# Design review: a 63-residue minibinder against catechol 2,3-dioxygenase

The target is catechol 2,3-dioxygenase from Actinomadura madurae.

Target sequence: MLTGVSHMGFTVADVRSAAAFYERLFGAPPDVRRIYDAPYTADQVGYPGARLDIAIFRIPGSDVRLELIQYLEPTGTPVDIETRNPGTAHLCLVTDDLAAEFARLASLGARPRSAAPVLITSGPNRGRHVAYFRDPQGLTIEIVEARHEERQ

Starting binder: DLSSLTPIQRKVYDALLPFALEYAAKGDAEVFGNTLSYVKDNFSDDNFAVFLRMFARKKKEMQ

Here is the predicted structure of the unmutated complex.
């Protein structure tokens, strides 16, 4: 039986550069920073001779981790990760101050998809602000305003 | 003229100043430069001029 979420993984072109961004964003260095090249690693990912340069971060306020992987062997080919394209993914992070975090992400070099935070106008998230960003590697990060205590 | 900003845009604008000050104090030229470029590219020329003046004033106060 599945019992939880361990991590969210992204393949990146340059894990050193990606890790520098997420260290600034999360305010802490990665928990793991090493190359994985054991026989079990190759079996795990299904590429003979795989060499993975990996950074793993604890996500603030969560036990879930962010895993950034650069394939040193085999090297991949960049793909179009525009969010409209099937098979793409994004990470949504909760913030208690959406305007400040929007400003902070922009200052760290992430590019917002909108001119300003967007108000959700319907459904269970009505009244919360959200924003999509592209990080310097092109990955999509979403931020959402923390839900204040609701009366039920 | 800051009066043209929506309330949420104004909160974003106001939050950029302490981040600019923080990264200037840390000597992080890349993040500081990103912050200035973002204000320049996403706000009016007048808003950017106000931002730079407030930055200079606050930087002196922190010395």
């Amino acid at each position: 039986m599945l019992t939880g979420v361990s991590h969210m993984g992204f393949t990146v072109a340059d894990v050193r550069s990606a890790a520098a961004f997420y260290e600034r964003l999360f305010g802490a260095p990665p928990d793991v920073r090493r190359i994985y090249d054991a026989p079990y690693t190759a079996d795990q990912v299904g590429y003979p001779g795989a060499r993975l340069d990996i950074a793993i971060f604890r996500i603030p306020g969560s036990d879930v981790r962010l895993e950034l992987i650069q394939y040193l062997e085999p090297t991949g080919t960049p793909v179009d990760i525009e969010t409209r394209n099937p098979g793409t993914a994004h990470l949504c992070l909760v913030t208690d101050d959406l305007a400040a975090e929007f400003a902070r992400l922009a200052s760290l070099g992430a590019r917002p998809r909108s001119a300003a935070p967007v108000l959700i106008t319907s459904g269970p998230n009505r009244g919360r602000h959200v924003a999509y960003f592209r990080d310097p590697q092109g990955l999509t990060i979403e931020i959402v305003e923390a839900r204040h205590e609701e009366r039920q | 003229d800051l009066s043209s900003l929506t309330p949420i845009q104004r909160k974003v604008y106001d939050a950029l100043l302490p981040f600019a000050l923080e990264y200037a104090a840390k000597g992080d030229a890349e993040v500081f430069g990103n912050t200035l470029s973002y204000v320049k590219d996403n706000f009016s020329d007048d808003n950017f001029a106000v931002f730079l003046r407030m930055f200079a004033r606050k930087k002196k106060e922190m010395q």

Every structure and every outcome below was computed from a modelled interface, not measured at the bench.

## I8V + A15D + E30Y + Y38D

The first mutant changed four binder residues at once. On helix 1, I8 packed against the target's P117 and H129, and A15 sat on A100. On helix 2, E30 formed a salt bridge with the target's R24, and Y38 packed on A106 and P112.

Predicted engagement of the target by the four-edit variant waned severely, and the starting design remained the incumbent. The model found no placement it could trust, so there are no new contacts to read. One plausible factor is that E30Y removed a negative charge facing R24 while A15D put one among alanines, but the four effects cannot be separated.

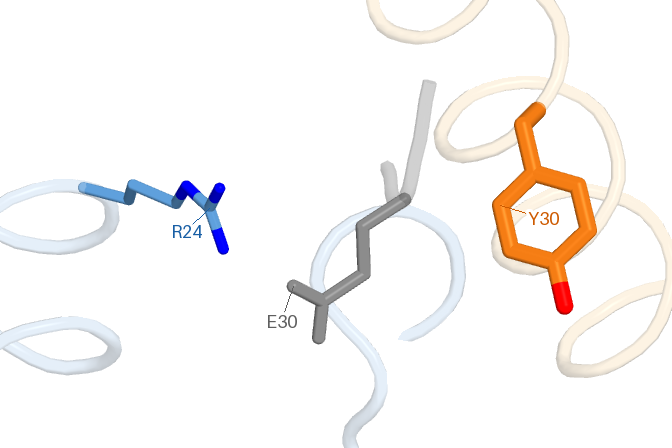
Close-up of binder edit E30Y near target residue R24, with the variant laid onto the earlier design's pose; the old side chain is gray, the new one orange and the target blue. Throughout, dashed lines are the polar contacts of just the one model drawn; the text counts only contacts that most of the models share.

## V31H

V31, on helix 2 of the binder, packed on the target's R24, S107 and L108. The edit exchanged a small, greasy side chain for a polar, aromatic one.

Relative to the starting design, V31H was predicted to strengthen the association with the target, and it became the incumbent. H31 kept R24 and L108 but gave up S107. The binder's Y23, on helix 1, took over there, packing on S107 and hydrogen bonding to it. That new polar contact probably accounts for some of the gain.

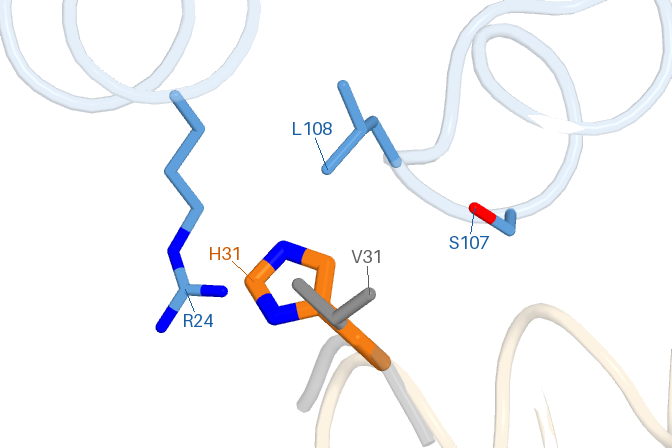
Close-up of binder edit V31H with target residues R24, S107 and L108.

## K11M + V12F + F19Q + T35A

Three of these edits fell on helix 1. K11 packed on the target's A99; V12 reached A99, F102, A103 and P117; F19 covered A103 and R104. The fourth, T35 on helix 2, made only marginal contact with S107.

Tried together, the edits made predicted binding drop steeply, so the V31H design stayed the incumbent. No dependable pose emerged. V12F added bulk at a well-packed position and F19Q replaced a greasy ring with a polar side chain; either could have hurt, but this mutant cannot say which did.

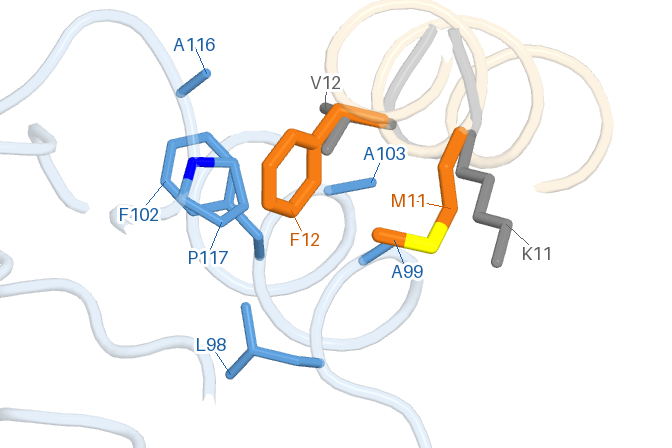
Close-up of binder edits V12F and K11M near target residues L98, A99, F102, A103, A116 and P117, with the variant laid onto the earlier design's pose.

## V12F

This mutant tested one of the previous edits alone. V12 still packed on the target's A99, F102, A103 and P117, making it one of the most connected residues in the binder.

Within the binder, the V12F change was predicted to decrease affinity for the target by a large margin, and the incumbent was kept. Again the model could not settle the complex. Phenylalanine is much larger than valine, and the likely problem is that this crowded spot has no room for the ring. V12F is therefore damaging by itself, though its three former companions remain unjudged.

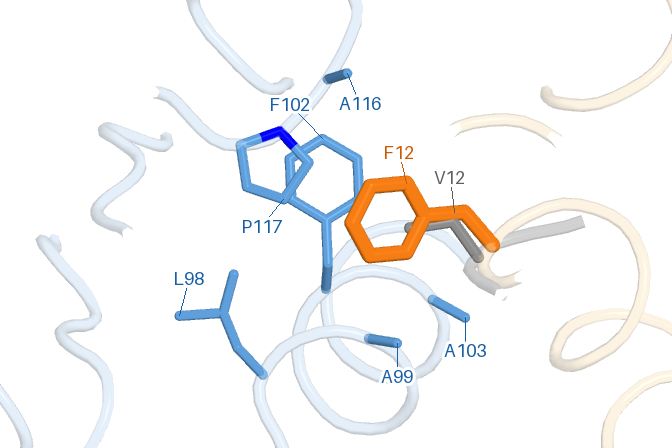
Close-up of binder edit V12F with target residues L98, A99, F102, A103, A116 and P117.

## L16P

L16 lies one helical turn after V12 on the binder and packed on the target's A103. Proline is also nonpolar, but it fits poorly in the middle of a helix.

Engagement of the target by the L16P variant waned dramatically in the prediction, and the incumbent stood. P16 still packed on A103, so the direct contact survived. Elsewhere, K11 lost A99, V12 lost A103, and Y38 exchanged P112 for F102, while N34 gained packing on S107. The spread of these changes suggests a disturbed helix 1, as expected when proline interrupts helical hydrogen bonding.

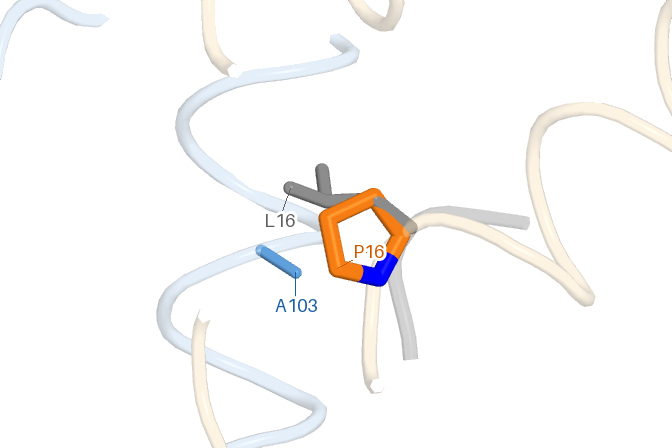
Close-up of binder edit L16P with target residue A103.

## I8L

I8, near the start of helix 1, packed on the target's P117 and H129. Leucine has the same number of atoms as isoleucine but branches at a different point.

Relative to the incumbent, I8L was predicted to weaken the association with the target, and it was not carried forward. L8 packed on the same two residues, P117 and H129, so the contacts do not explain the loss. A difference in side-chain shape is the most that can be suggested.

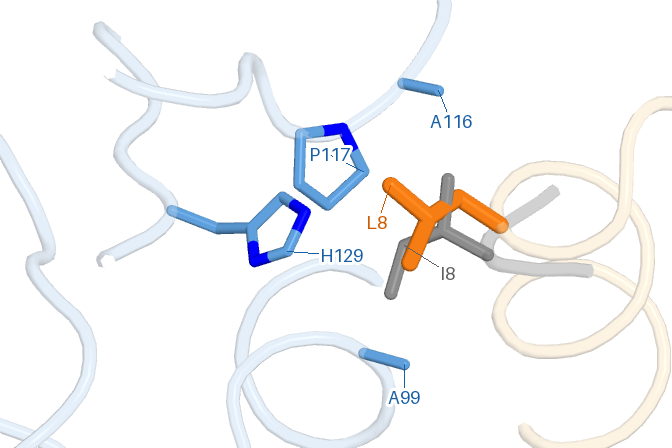
Close-up of binder edit I8L with target residues A99, A116, P117 and H129.

## F19L

F19, toward the end of helix 1, packed on the target's A103 and R104. The edit replaced its ring with a smaller side chain that is still greasy.

With F19L tried on its own, binding to the target rose, per the model, and the mutant became the new incumbent. L19 held both A103 and R104. On helix 2, the binder's N34 gained a side-chain hydrogen bond to the backbone of S107. The smaller residue may have let the two surfaces settle more favorably, allowing that bond to form.

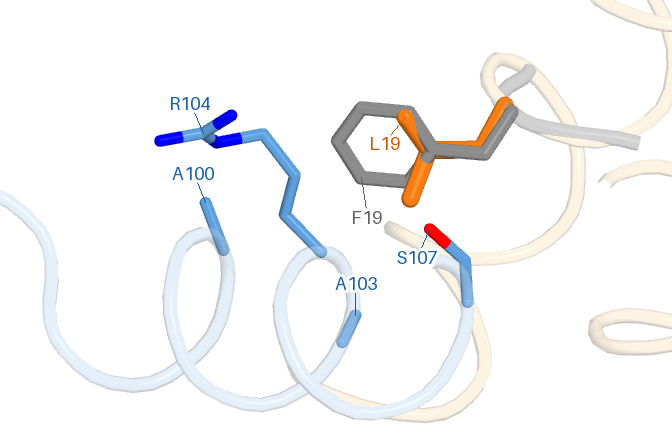
Close-up of binder edit F19L with target residues A100, A103, R104 and S107.

## I8V + A15F + L19V + D28G

All four binder positions touched the target in the incumbent: I8 packed on P117 and H129, A15 on A100, and L19 on A103 and R104. D28, in the loop between helices 1 and 2, formed a salt bridge with R24.

Within the binder, this combined change was predicted to decrease affinity for the target sharply, leaving the incumbent in place. The complex had no reliable pose. D28G removed the charge that paired with R24, and A15F put a large ring where a very small side chain had been. Both are reasonable suspects, but neither was isolated.

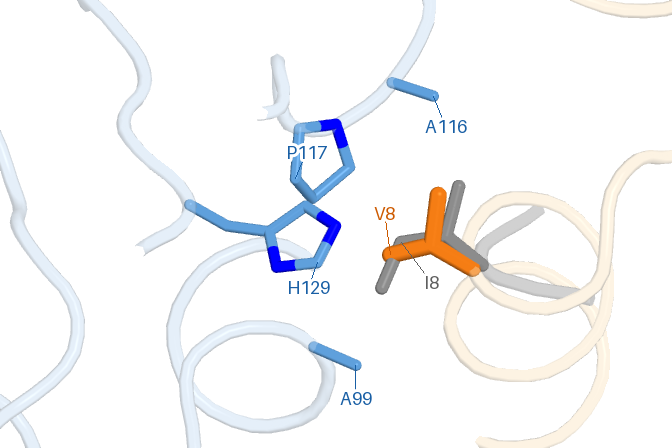
Close-up of binder edit I8V with target residues A99, A116, P117 and H129.

## I8F

Here I8 was changed alone, from a branched aliphatic side chain to an aromatic ring. The original residue packed on the target's P117 and H129.

Predicted engagement of the target by the I8F variant waned, and the incumbent was retained. F8 kept P117 and H129 and added A99, yet the binder's V12 lost its contact with P117. The larger ring probably intruded on its neighbor's space, so the extra contact came at a cost.

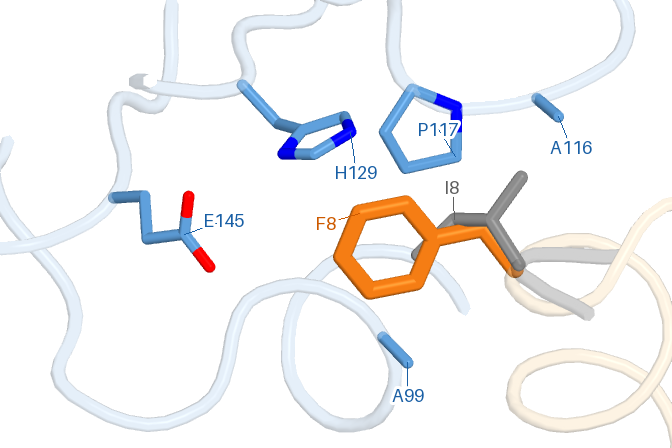
Close-up of binder edit I8F with target residues A99, A116, P117, H129 and E145.

## S4E

S4 sits in the loop before helix 1 and had no lasting contact with the target. The edit introduced a larger, negatively charged side chain.

Relative to the incumbent, S4E was not predicted to alter the association with the target appreciably, and the incumbent stayed. E4 found no stable partner on the target either. A position this detached from the interface would be expected to have little influence.

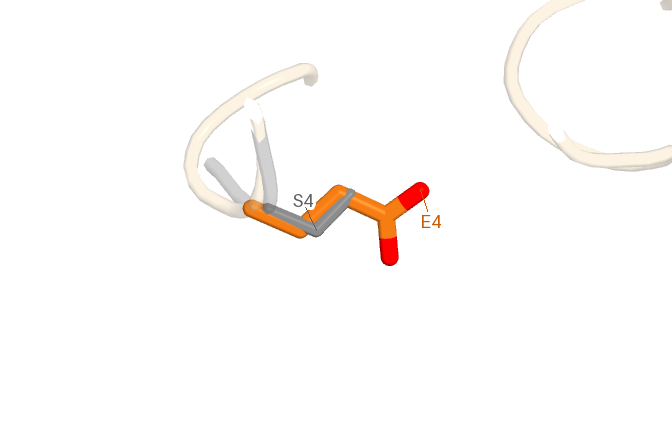
Close-up of binder edit S4E, with no target residue close enough to be drawn.

## K11R

K11, on helix 1, packed on the target's A99. Arginine keeps the positive charge but carries a longer, broader end group.

With K11R tried, binding to the target held about steady, per the model, and the edit was not adopted. R11 still packed on A99 and gained a salt bridge with the target's D97. The opposite charges explain the new pairing, but it brought no clear predicted benefit, perhaps because the cost of removing water from both groups offset it.

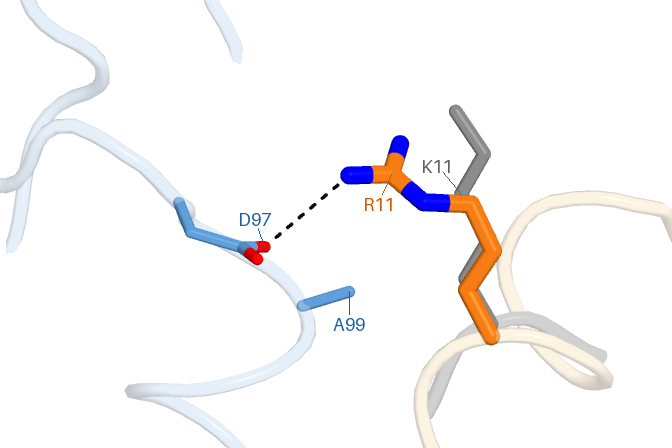
Close-up of binder edit K11R with target residues D97 and A99.

## L16I

L16 returned for a milder edit than proline. The leucine packed on the target's A103, and isoleucine is a greasy residue of equal size.

Within the binder, the L16I change was predicted to leave affinity for the target about the same, so the incumbent continued. I16 still packed on A103, while Y38 on helix 2 moved from P112 to F102. Similar size and greasiness probably explain the near-neutral result.

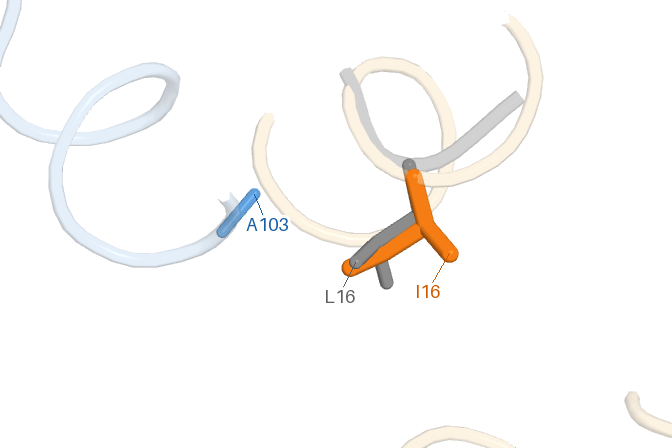
Close-up of binder edit L16I with target residue A103.

## V12Y

This mutant put a second kind of aromatic ring at V12, which packed on the target's A99, F102, A103 and P117. Tyrosine is about as bulky as phenylalanine and adds a hydroxyl group.

Engagement of the target by the V12Y variant was predicted to wane drastically, and the incumbent held. No credible arrangement of the complex came out. As with V12F, excess size is the simplest explanation.

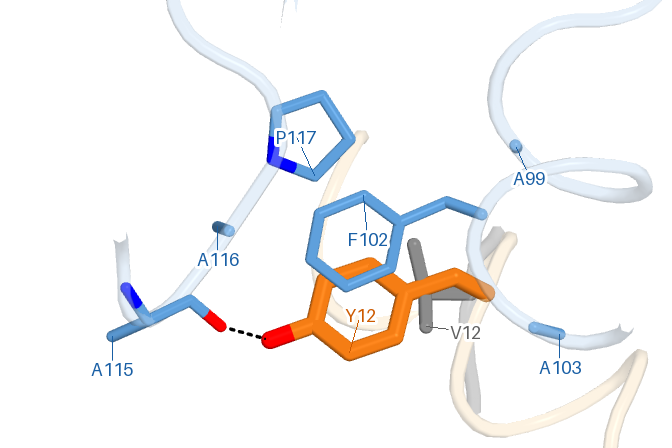
Close-up of binder edit V12Y with target residues A99, F102, A103, A115, A116 and P117.

## V12T + L19A + D28Y + Y38F

V12 packed on the target's A99, F102, A103 and P117, and L19 on A103 and R104. D28 paired with R24 through a salt bridge, and Y38 packed on A106 and P112.

Relative to the incumbent, the combination was predicted to weaken the association with the target very strongly, and it was dropped. The modelled pose was too uncertain to interpret. Threonine is close to valine in size but more polar, L19A trimmed a greasy contact, and D28Y removed a useful charge. The loss could come from any of these or from their sum.

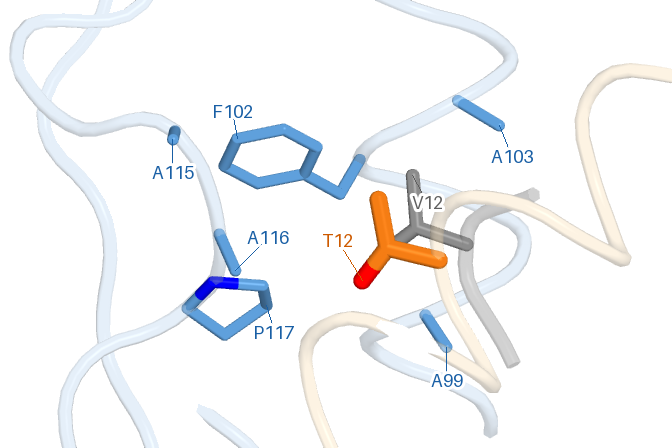
Close-up of binder edit V12T with target residues A99, F102, A103, A115, A116 and P117.

## I8Y + K11E + Y23L + N34T

I8 packed on the target's P117 and H129, and K11 on A99. Y23 and N34 both packed on S107 and hydrogen bonded to it, N34 through the backbone of S107.

With these four edits tried together, binding to the target dropped heavily, per the model, and the incumbent was unchanged. Y8 kept P117 and H129 and added A99, but E11 made only glancing contact with A99. L23 and T34 were left with faint contacts around S107, and both hydrogen bonds were gone. Losing that polar pair is a likely contributor, though I8Y and K11E may have added to the damage.

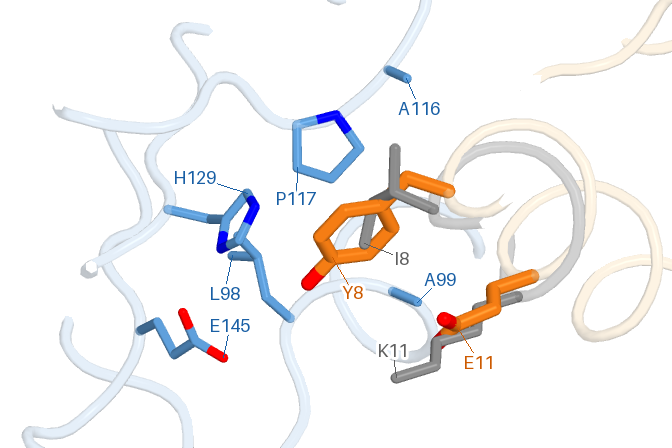
Close-up of binder edits I8Y and K11E with target residues L98, A99, A116, P117, H129 and E145.

## Y13F + A15S + L16F + K26A

All four edits lay on helix 1. A15 packed on the target's A100 and L16 on A103, while Y13 and K26 had no consistent contact with the target.

Within the binder, this set of changes was predicted to increase affinity for the target, and the mutant became the incumbent. S15 still packed on A100. F16 kept A103 and reached A106 as well, while V12 no longer packed on A103. The wider greasy surface at F16 may have helped, but the edits were never separated, and F13 and A26 still had no steady target contact.

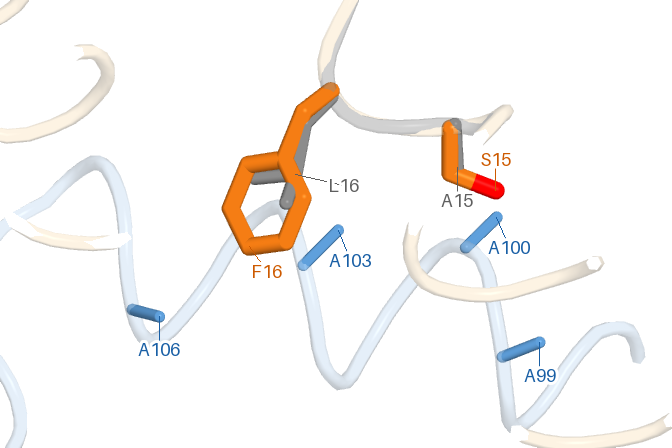
Close-up of binder edits A15S and L16F with target residues A99, A100, A103 and A106.

## S15R

S15, newly introduced, packed on the target's A100. The edit replaced this small side chain with a long, positively charged one.

Engagement of the target by the S15R variant waned, according to the prediction, and the incumbent was kept. R15 still packed on A100 and gained a salt bridge with D97, so the listed contacts alone would not foretell a loss. The likeliest cost is fitting a bulky, charged side chain where a small one had sat.

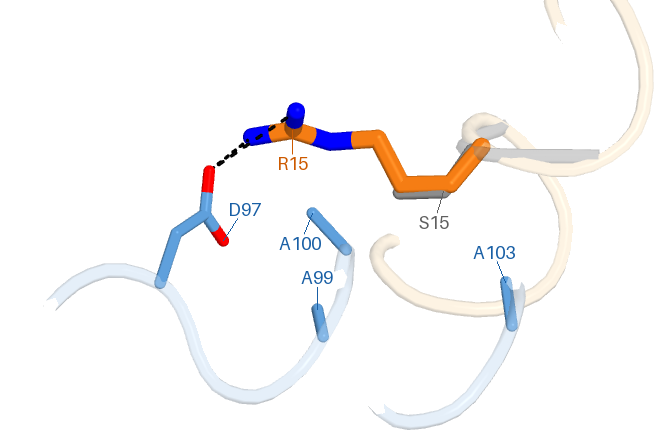
Close-up of binder edit S15R with target residues D97, A99, A100 and A103.

## The design carried out of the run

The best design overall was the Y13F + A15S + L16F + K26A mutant, which also carried V31H and F19L. Its predicted binding was far stronger than that of the starting design, with a confidently modelled interface.

Final binder: DLSSLTPIQRKVFDSFLPLALEYAAAGDAEHFGNTLSYVKDNFSDDNFAVFLRMFARKKKEMQ

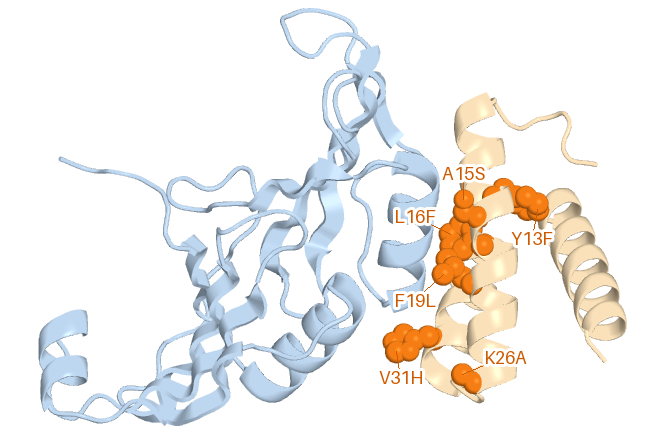
The whole final complex, with the target in pale blue, the binder in pale orange and the side chains that differ from the start as orange spheres.

## What this target wants from a binder

The predictions favor a greasy face on helix 1, shaped closely to the target's alanine-rich surface. Position 12 most clearly needs a compact side chain: valine served well, and both aromatic rings tried alone were severely unfavorable. Position 8 favors isoleucine, since leucine and phenylalanine each did worse alone despite keeping its main contacts.

Position 16 should be greasy and compatible with a helix. Leucine and isoleucine performed about equally, proline was very poor, and phenylalanine appeared in the best design, though only alongside other edits. Leucine was better than phenylalanine at position 19. Position 15 appears to favor something small: serine belongs to the best design, and arginine weakened it.

Around the target's S107, the predictions favor keeping the hydrogen bonds from Y23 and N34, with histidine at position 31 nearby. An acidic residue at D28 suits the target's R24. Support for Y23, N34 and D28 is less direct, because they were changed only in groups. The same caution applies to Y38, which packs on A106 and P112.

The main things to avoid are bulk at position 12, proline within helix 1, and trading a good fit for one more contact. New salt bridges to D97 brought no predicted gain from either position 11 or position 15.